# Tuning a helical minibinder against a Rhodococcus DUF3558 protein

The target is a DUF3558 family protein from Rhodococcus: MPPAKPALAALLCGLTTLSGCAMTTPGTAVHTGPAGDLFISCTIPDDALLAAGLDPATERVGFFGEHFTHAKLCRWDGPWYSISIFAMTDTIEQIISDPSYTGIRDITVADRDAVLFRDVYDPRDAFCLLGYTTRGGTILFSGIESSTVDDGGDICTATTDVARALDHVIPR

The starting design is a 72-residue minibinder: MPKLDIKAKFDEFLDFIEQAVNNLDELEKEFKKDEAYFRQVLKDHPELAADFEYLYIIFKQEYRRKVKELKQ

Modelled complex:
């Protein structure tokens, strides 16, 4: 009995090769966007925000509702502060080289080598910044005390705690 | 100095770096002038610090970005 189709073996090899090539595509586990651009923190899931103490219903895109071409930024309210998460094209070294930044400390947050710093024009200690490098840009957490509530604690502790709680959704 | 004046000044800076400036010397002069304005506002209106320090991150990033662009 002649074999029905000897070409079937060649077709199966072709299909196997295509499947293997598709499996080697990087980036699906490390960052959530295929754009090759900055991380978009508005893509953080609501349940992750809630677990970090942030209110998803207060989400704001950009600054005064405006988008920036070279920085992506989303903001949420916590109980006595707001948190902005920037993704920026400047390196952390470029950012902290500005003379208005002070109190620069190296810290570790969820195994990331991060920098914690303040602004010299913040005598009330109402702001705190925490930054680190990722494949999706320099990530900068900005914690800002709410002007409408009583003092709730240390803003750098709150900012660091949010960054730690959200670490699993931030690209490496 | 009301919040709207601070936002208007920031918007003027963004317009300047996008449309008007084409060399590093002009950019640095405008940046120093606007930085001095923002520093004075924070000194005179410390109650605006929380609303205003937010602007500094974007203001400084846009300056650094434009410097990098003009050097290329």
């Amino acid at each position: 009995m002649p074999p029905a189709k000897p070409a079937l073996a060649a077709l199966l090899c072709g299909l196997t090769t295509l499947s293997g090539c598709a499996m080697t595509t990087p980036g699906t586990a490390v960052h959530t966007g295929p754009a090759g651009d900055l991380f978009i923190s508005c893509t953080i899931p609501d349940d992750a925000l809630l677990a970090a103490g942030l209110d998803p219903a207060t989400e704001r895109v950009g600054f005064f509702g405006e988008h920036f071409t070279h920085a992506k930024l989303c903001r949420w309210d916590g109980p006595w502060y707001s948190i902005s998460i920037f993704a920026m094209t400047d390196t952390i070294e470029q950012i902290i080289s500005d003379p208005s930044y002070t109190g620069i400390r190296d810290i570790t947050v969820a195994d990331r080598d991060a920098v914690l710093f303040r602004d010299v024009y913040d005598p009330r200690d109402a702001f705190c910044l925490l930054g680190y490098t990722t494949r999706g840009g320099t990530i900068l957490f900005s914690g800002i005390e709410s002007s409408t509530v009583d003092d709730g604690g240390d803003i750098c502790t709150a900012t660091t705690d949010v960054a730690r709680a959200l670490d699993h959704v931030i690209p490496r | 100095m009301p919040k709207l004046d601070i936002k208007a000044k920031f918007d003027e800076f963004l317009d300047f770096i996008e449309q008007a400036v084409n060399n590093l010397d002009e950019l640095e002069k405008e940046f120093k002038k606007d930085e001095a304005y923002f520093r004075q506002v924070l000194k005179d209106h410390p109650e605006l610090a929380a609303d205003f320090e937010y602007l500094y991150i974007i203001f400084k990033q846009e300056y650094r970005r434009k410097v990098k662009e003009l050097k290329q």

The site is a stretch of the target's strands, framed by loops. Its hydrophobic residues include Phe63, Phe64, Phe68, Leu73, Phe86, Met88, Phe127 and Leu140, while Arg75, Asp90, Asp98 and Asp119 supply charge. The binder lays helix 3 across this surface, with helices 1 and 2 touching the flanks.

Every structure and binding outcome here is computed, not measured. Each mutant is compared with the parent, meaning the best design so far.

## 1. Leu55Phe + Arg64Asn

In the binder's helix 3, Leu55 rests on the target's Phe63, while Arg64 forms a salt bridge with Asp90 and leans on Gln94. Is the double mutant a stronger or weaker binder than the parent?

Result: Neither; it is predicted to be about on par, so the parent stays.

Phe55 still meets Phe63, and Asn64 hydrogen-bonds to the target's Asp98. The binder's Arg65 takes over the salt bridge with Asp90, which may make up for the missing arginine.

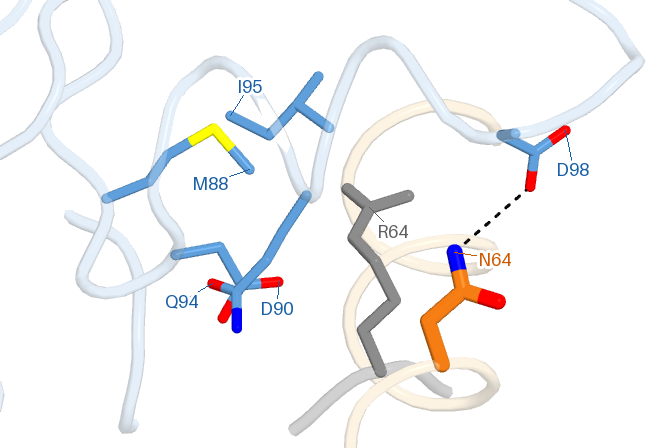
Arg64Asn near the target's Asp90, Gln94 and Asp98, with the old side chain in gray, the new one in orange and target residues in blue. Only one of the repeated predictions is pictured each time, with dashes for its possible hydrogen bonds; the discussion ignores those that don't recur across predictions.

## 2. Glu53Gly

Glu53, in helix 3, lies against the target's Phe127. Does replacing it with glycine compromise binding?

Result: It doesn't; it strengthens predicted binding, and this mutant becomes the parent.

Gly53 only grazes the target's Ile144, and the binder's Tyr54 stops packing against Ser84. Glycine usually costs a helix stability, but a carboxylate is a poor partner for an aromatic face. Removing it probably spares the cost of burying a charge and leaves the helix room to settle.

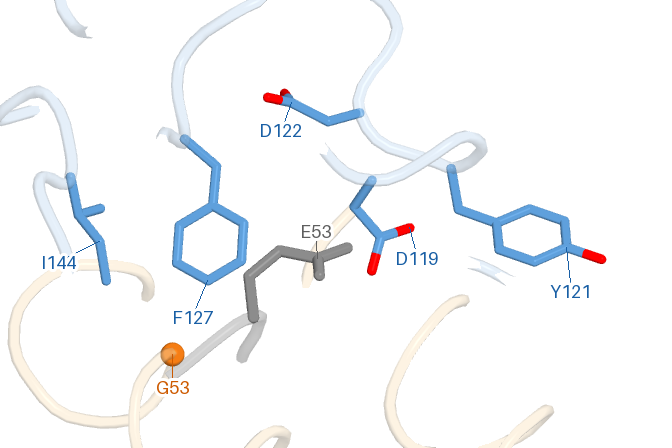
Glu53Gly among the target's Tyr121, Phe127 and Ile144.

## 3. Pro46Gln

Pro46, near the start of helix 3, just brushes the target's Arg124 and Ser147. Does the Pro46Gln mutant bind more tightly than the parent?

Result: No, far less tightly in the prediction, and it is dropped.

Gln46 packs against Arg124, and the binder's Lys60 gains a hydrogen bond to the target's Tyr101, so these contacts don't explain the loss. Proline's ring restricts the backbone and may help set the direction of helix 3.

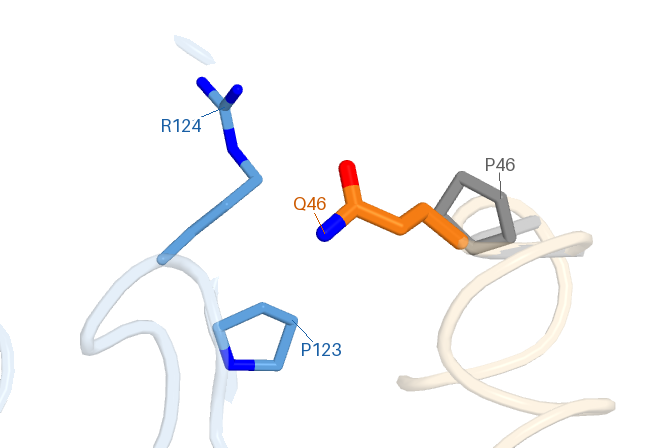
Pro46Gln beside the target's Pro123 and Arg124, with the old binder laid onto the new pose.

## 4. Pro46Ala

The same proline, with its light touch on the target's Arg124 and Ser147, now becomes the small, helix-friendly alanine. Is Pro46Ala an upgrade?

Result: No, it is a large predicted downgrade, and Pro46 stays.

The model cannot place this mutant reliably on the target. Since a long polar side chain and a small nonpolar one both fare badly, the likeliest missing ingredient is proline's backbone constraint.

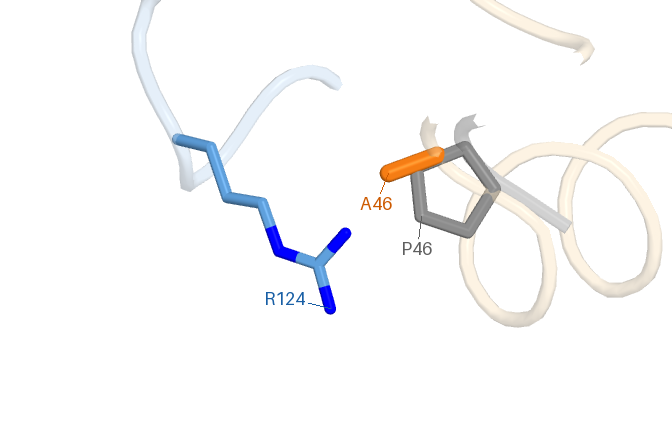
Pro46Ala near the target's Arg124, with the mutant laid onto the parent's pose.

## 5. Lys7Ile + Ile58Ser

Lys7, in helix 1, lies along the target's Phe63 and Phe64. Ile58, in helix 3, sits against Phe68 and Phe86. Do these mutations tighten or loosen the modelled complex?

Result: They loosen it greatly, and neither is kept.

No dependable binding pose emerges. Serine is small and polar, so it would plausibly leave a gap beside the aromatic rings, and branched isoleucine may not reach where lysine's long chain does. The two effects cannot be separated here.

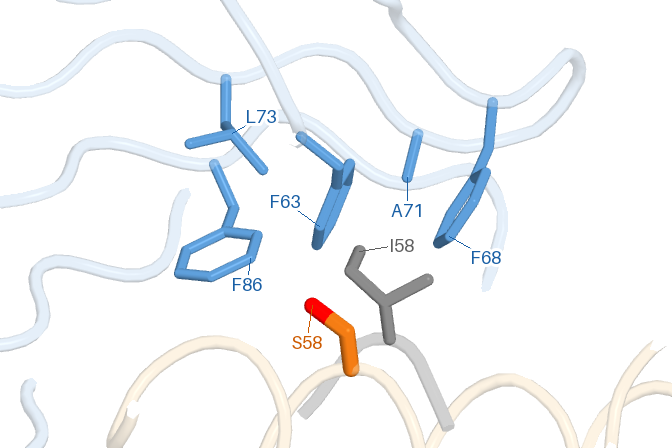
Ile58Ser facing the target's Phe63, Phe68, Leu73 and Phe86.

## 6. Lys3Leu

Lys3, at the beginning of helix 1, has no lasting contact with the target. Is the Lys3Leu mutant a stronger or weaker binder than the parent?

Result: Stronger, by prediction, and it becomes the new parent.

Leu3 packs against the target's Phe63, while the binder's Lys7, Phe10 and Leu55 come off that ring. Binder residues Lys7, Ala50 and Asp51 pick up contacts with the target's Glu66, Ser146 and Phe63, respectively. Leucine likely suits this aromatic loop better than a charged side chain, though the wider rearrangement may contribute.

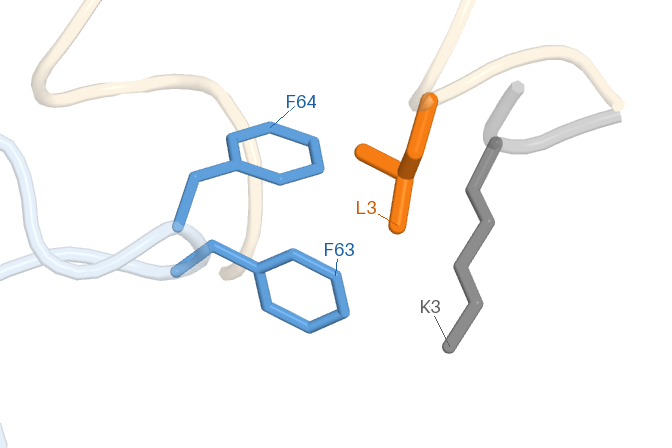
Lys3Leu next to the target's Phe63 and Phe64.

## 7. Arg39Gln + Lys60Arg

Arg39, in helix 2, packs against and hydrogen-bonds to the target's Tyr121. Lys60, in helix 3, touches Asp98, hydrogen-bonds to Ser100 and forms a salt bridge with Asp119. Does changing both compromise binding?

Result: It doesn't; predicted binding improves, and both mutations pass into the parent.

Gln39 keeps the packing on Tyr121 without the hydrogen bond. Arg60 retains lysine's interactions and also packs against Ser100. Elsewhere, the binder's Glu35 no longer sits close to the like-charged Asp98 of the target, and the binder's Leu3, Lys7 and Leu14 gain contacts with Phe64, Phe63 and Phe68, respectively. Arginine's broad charged group may suit this acidic patch, but neither mutation is tested alone.

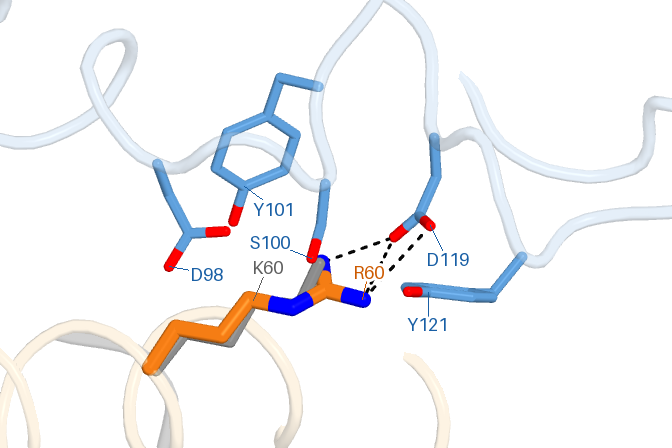
Lys60Arg among the target's Asp98, Ser100, Tyr101 and Asp119.

## 8. Phe31Tyr

Phe31, in helix 2, makes no consistent contact with the target. With a hydroxyl added, does the Phe31Tyr mutant bind more tightly than the parent?

Result: No, about as tightly in the model, so the parent is unchanged.

Tyr31 only skims the target's Asp98, and the binder's Glu35 comes to rest on Tyr121. The hydroxyl seems too peripheral to matter.

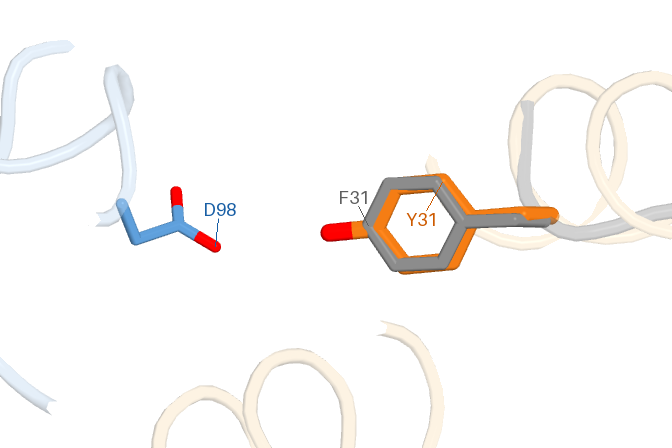
Phe31Tyr near the target's Asp98.

## 9. Glu28Ile

Glu28, also in helix 2, has no regular partner on the target. Is a hydrophobic isoleucine here an upgrade?

Result: No, more of a predicted sidegrade, and it is not kept.

Ile28 stays clear of the target too. The binder's Glu35 and Arg60 gain contacts with the target's Tyr121 and Tyr101, respectively, without evident benefit. A hydrophobic side chain probably adds little unless it has a surface to cover.

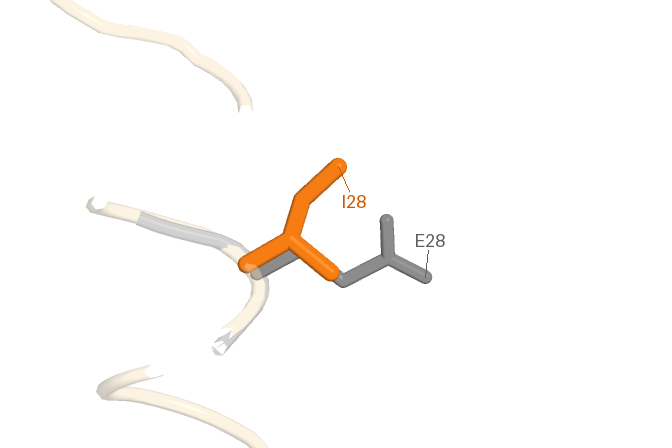
Glu28Ile, with no target residue close enough to be drawn.

## 10. Tyr54Asp + Lys68Ile

Tyr54, in helix 3, nestles against the target's Phe63, Leu73, Arg75 and Phe86, and hydrogen-bonds to Arg75. Lys68, farther along, scarcely reaches Gln94. Does this pair tighten or loosen the modelled complex?

Result: It loosens the complex, and the parent stands.

Asp54 forms a salt bridge with Arg75 and a hydrogen bond with Ser84. It still touches Leu73 and Phe86 but loses Phe63, while Ile68 remains marginal. The binder's Leu14 and Tyr56 also lose the target's Phe68 and Phe127, respectively. Position 54 is the likelier cause, though this pair alone cannot show it.

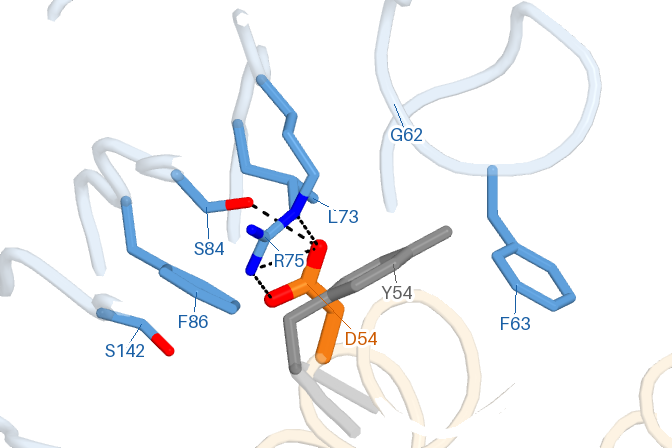
Tyr54Asp surrounded by the target's Phe63, Leu73, Arg75, Ser84 and Phe86.

## 11. Tyr63Phe

The binder's Tyr63 belongs to helix 3 but does not steadily engage the target. Is the Tyr63Phe mutant a stronger or weaker binder than the parent?

Result: Neither; the two are predicted to be about level, and tyrosine stays.

The new phenylalanine finds no steady partner either, suggesting that the hydroxyl plays little part in the interface.

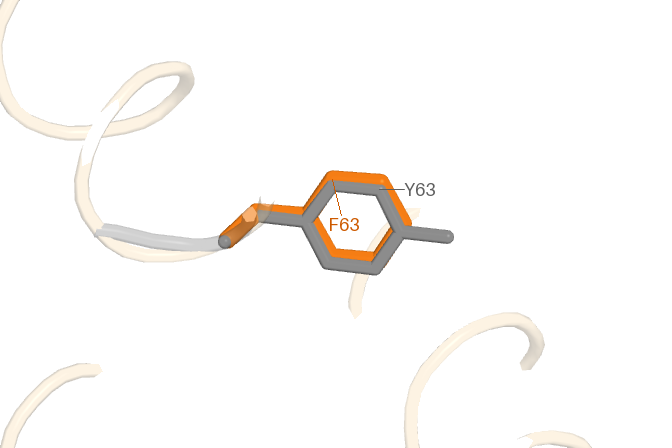
Tyr63Phe, with no target residue within drawing range.

## 12. Lys68Ile

Lys68, late in helix 3, makes only glancing contact with the target's Gln94. Does Lys68Ile on its own compromise binding?

Result: No, predicted binding is intact, though no better, so the parent remains.

Ile68 has no persistent target contact. This position appears to lie outside the working interface, which points to Tyr54Asp as the source of the loss in mutant 10.

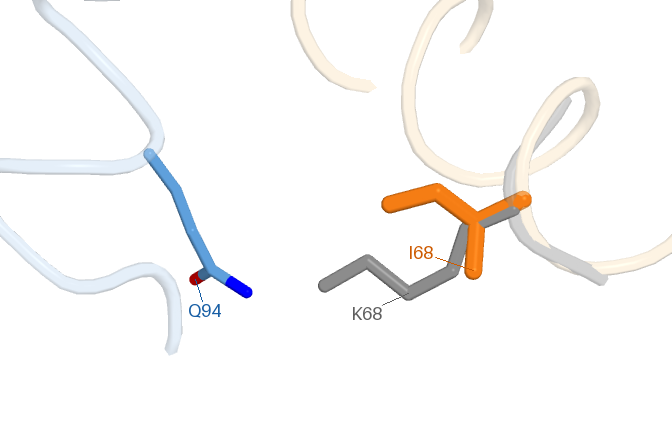
Lys68Ile near the target's Gln94.

## 13. Tyr54Asp

Now only Tyr54 changes, the binder residue that packs against the target's Phe63, Leu73, Arg75 and Phe86 and hydrogen-bonds to Arg75. Does the Tyr54Asp mutant bind more tightly than the parent?

Result: No, it is predicted to bind less tightly, and it is set aside.

Asp54 again pairs with Arg75 and Ser84, and the binder's Asp51 adds its own salt bridge to Arg75. But position 54 loses Phe63, the binder's Leu14 and Leu55 leave the target's Phe68, and Tyr56 leaves Phe127. Charge pairing apparently cannot replace a large ring in this partly hydrophobic spot.

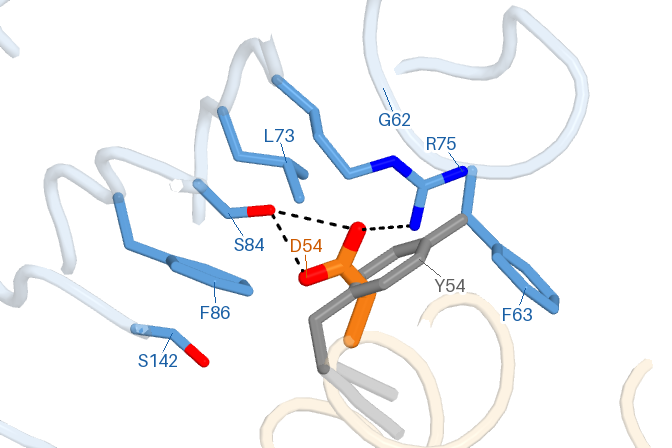
Tyr54Asp alone, with the target's Phe63, Leu73, Arg75, Ser84 and Phe86.

## 14. Lys32Glu + Ile58Leu

Lys32, in helix 2, makes no sustained target contact, while Ile58, in helix 3, presses against the target's Phe68 and Phe86. Is this pair an upgrade?

Result: No, a predicted downgrade, and neither mutation is carried forward.

Glu32 stays away from the target. Leu58 touches the same rings as isoleucine, but the binder's Leu14 and Leu55 lose their hold on Phe68. Leucine's different branching may disturb this cluster, although the charge reversal at position 32 cannot be ruled out.

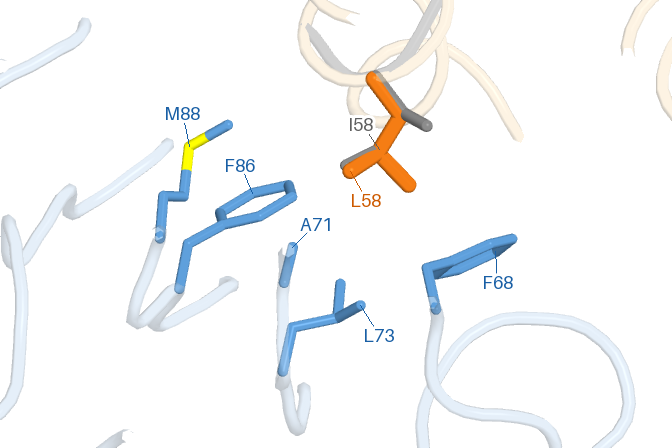
Ile58Leu against the target's Phe68, Leu73, Phe86 and Met88.

## 15. Tyr54His

Histidine puts a smaller, more polar ring in place of the binder's Tyr54, which contacts the target's Phe63, Leu73 and Phe86 and both packs against and hydrogen-bonds to Arg75. Does Tyr54His tighten or loosen the modelled complex?

Result: It loosens the complex, so Tyr54 stays.

His54 keeps Leu73, Phe86 and both interactions with Arg75, but misses Phe63. The binder's Ala50 and Tyr56 also lose the target's Ile144 and Phe127, respectively. Aspartate and histidine both keep a polar link to Arg75 and both give up Phe63, so tyrosine's size and hydrophobic surface probably matter.

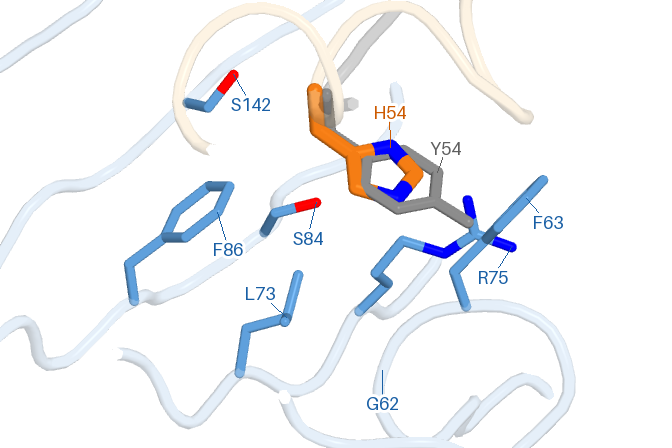
Tyr54His among the target's Phe63, Leu73, Arg75 and Phe86.

## The final design

The best design is mutant 7, carrying Lys3Leu + Arg39Gln + Glu53Gly + Lys60Arg: MPLLDIKAKFDEFLDFIEQAVNNLDELEKEFKKDEAYFQQVLKDHPELAADFGYLYIIFRQEYRRKVKELKQ

It is predicted to bind far better than the starting design, with a confidently modelled interface.

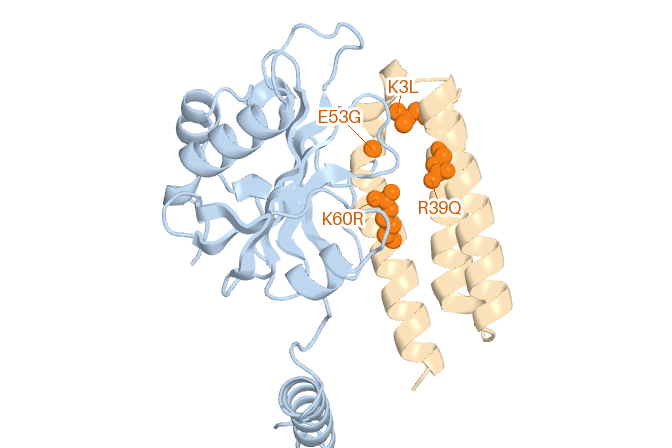
The final complex, with the target in pale blue, the binder in pale orange and the side chains that differ from the start as orange spheres.

## What this target wants

The predictions favor a hydrophobic center on the binder's helix 3. Tyr54 spans the target's Phe63, Leu73 and Phe86 while hydrogen-bonding to Arg75. Ile57 covers Phe86, Met88, Leu129 and Leu140, and Leu55 and Ile58 meet Phe68. Helix 1 extends this nonpolar surface, with leucine favored at position 3 beside the target's Phe63 and Phe64.

Around that center, the models favor glycine over glutamate at binder position 53, and proline at 46 despite its modest contact. Arg60, Arg64 and Arg65 supply positive charge opposite the target's Asp119, Asp98 and Asp90, respectively, though the benefit of Arg60 is seen only together with Gln39.

The predictions argue against replacing Pro46 or putting a smaller, polar residue at 54. They also suggest leaving Ile58 alone, although it is only changed alongside other mutations. The substitutions tried at binder positions 28, 31, 63 and 68, which have little or no contact with the target, offer no predicted gain.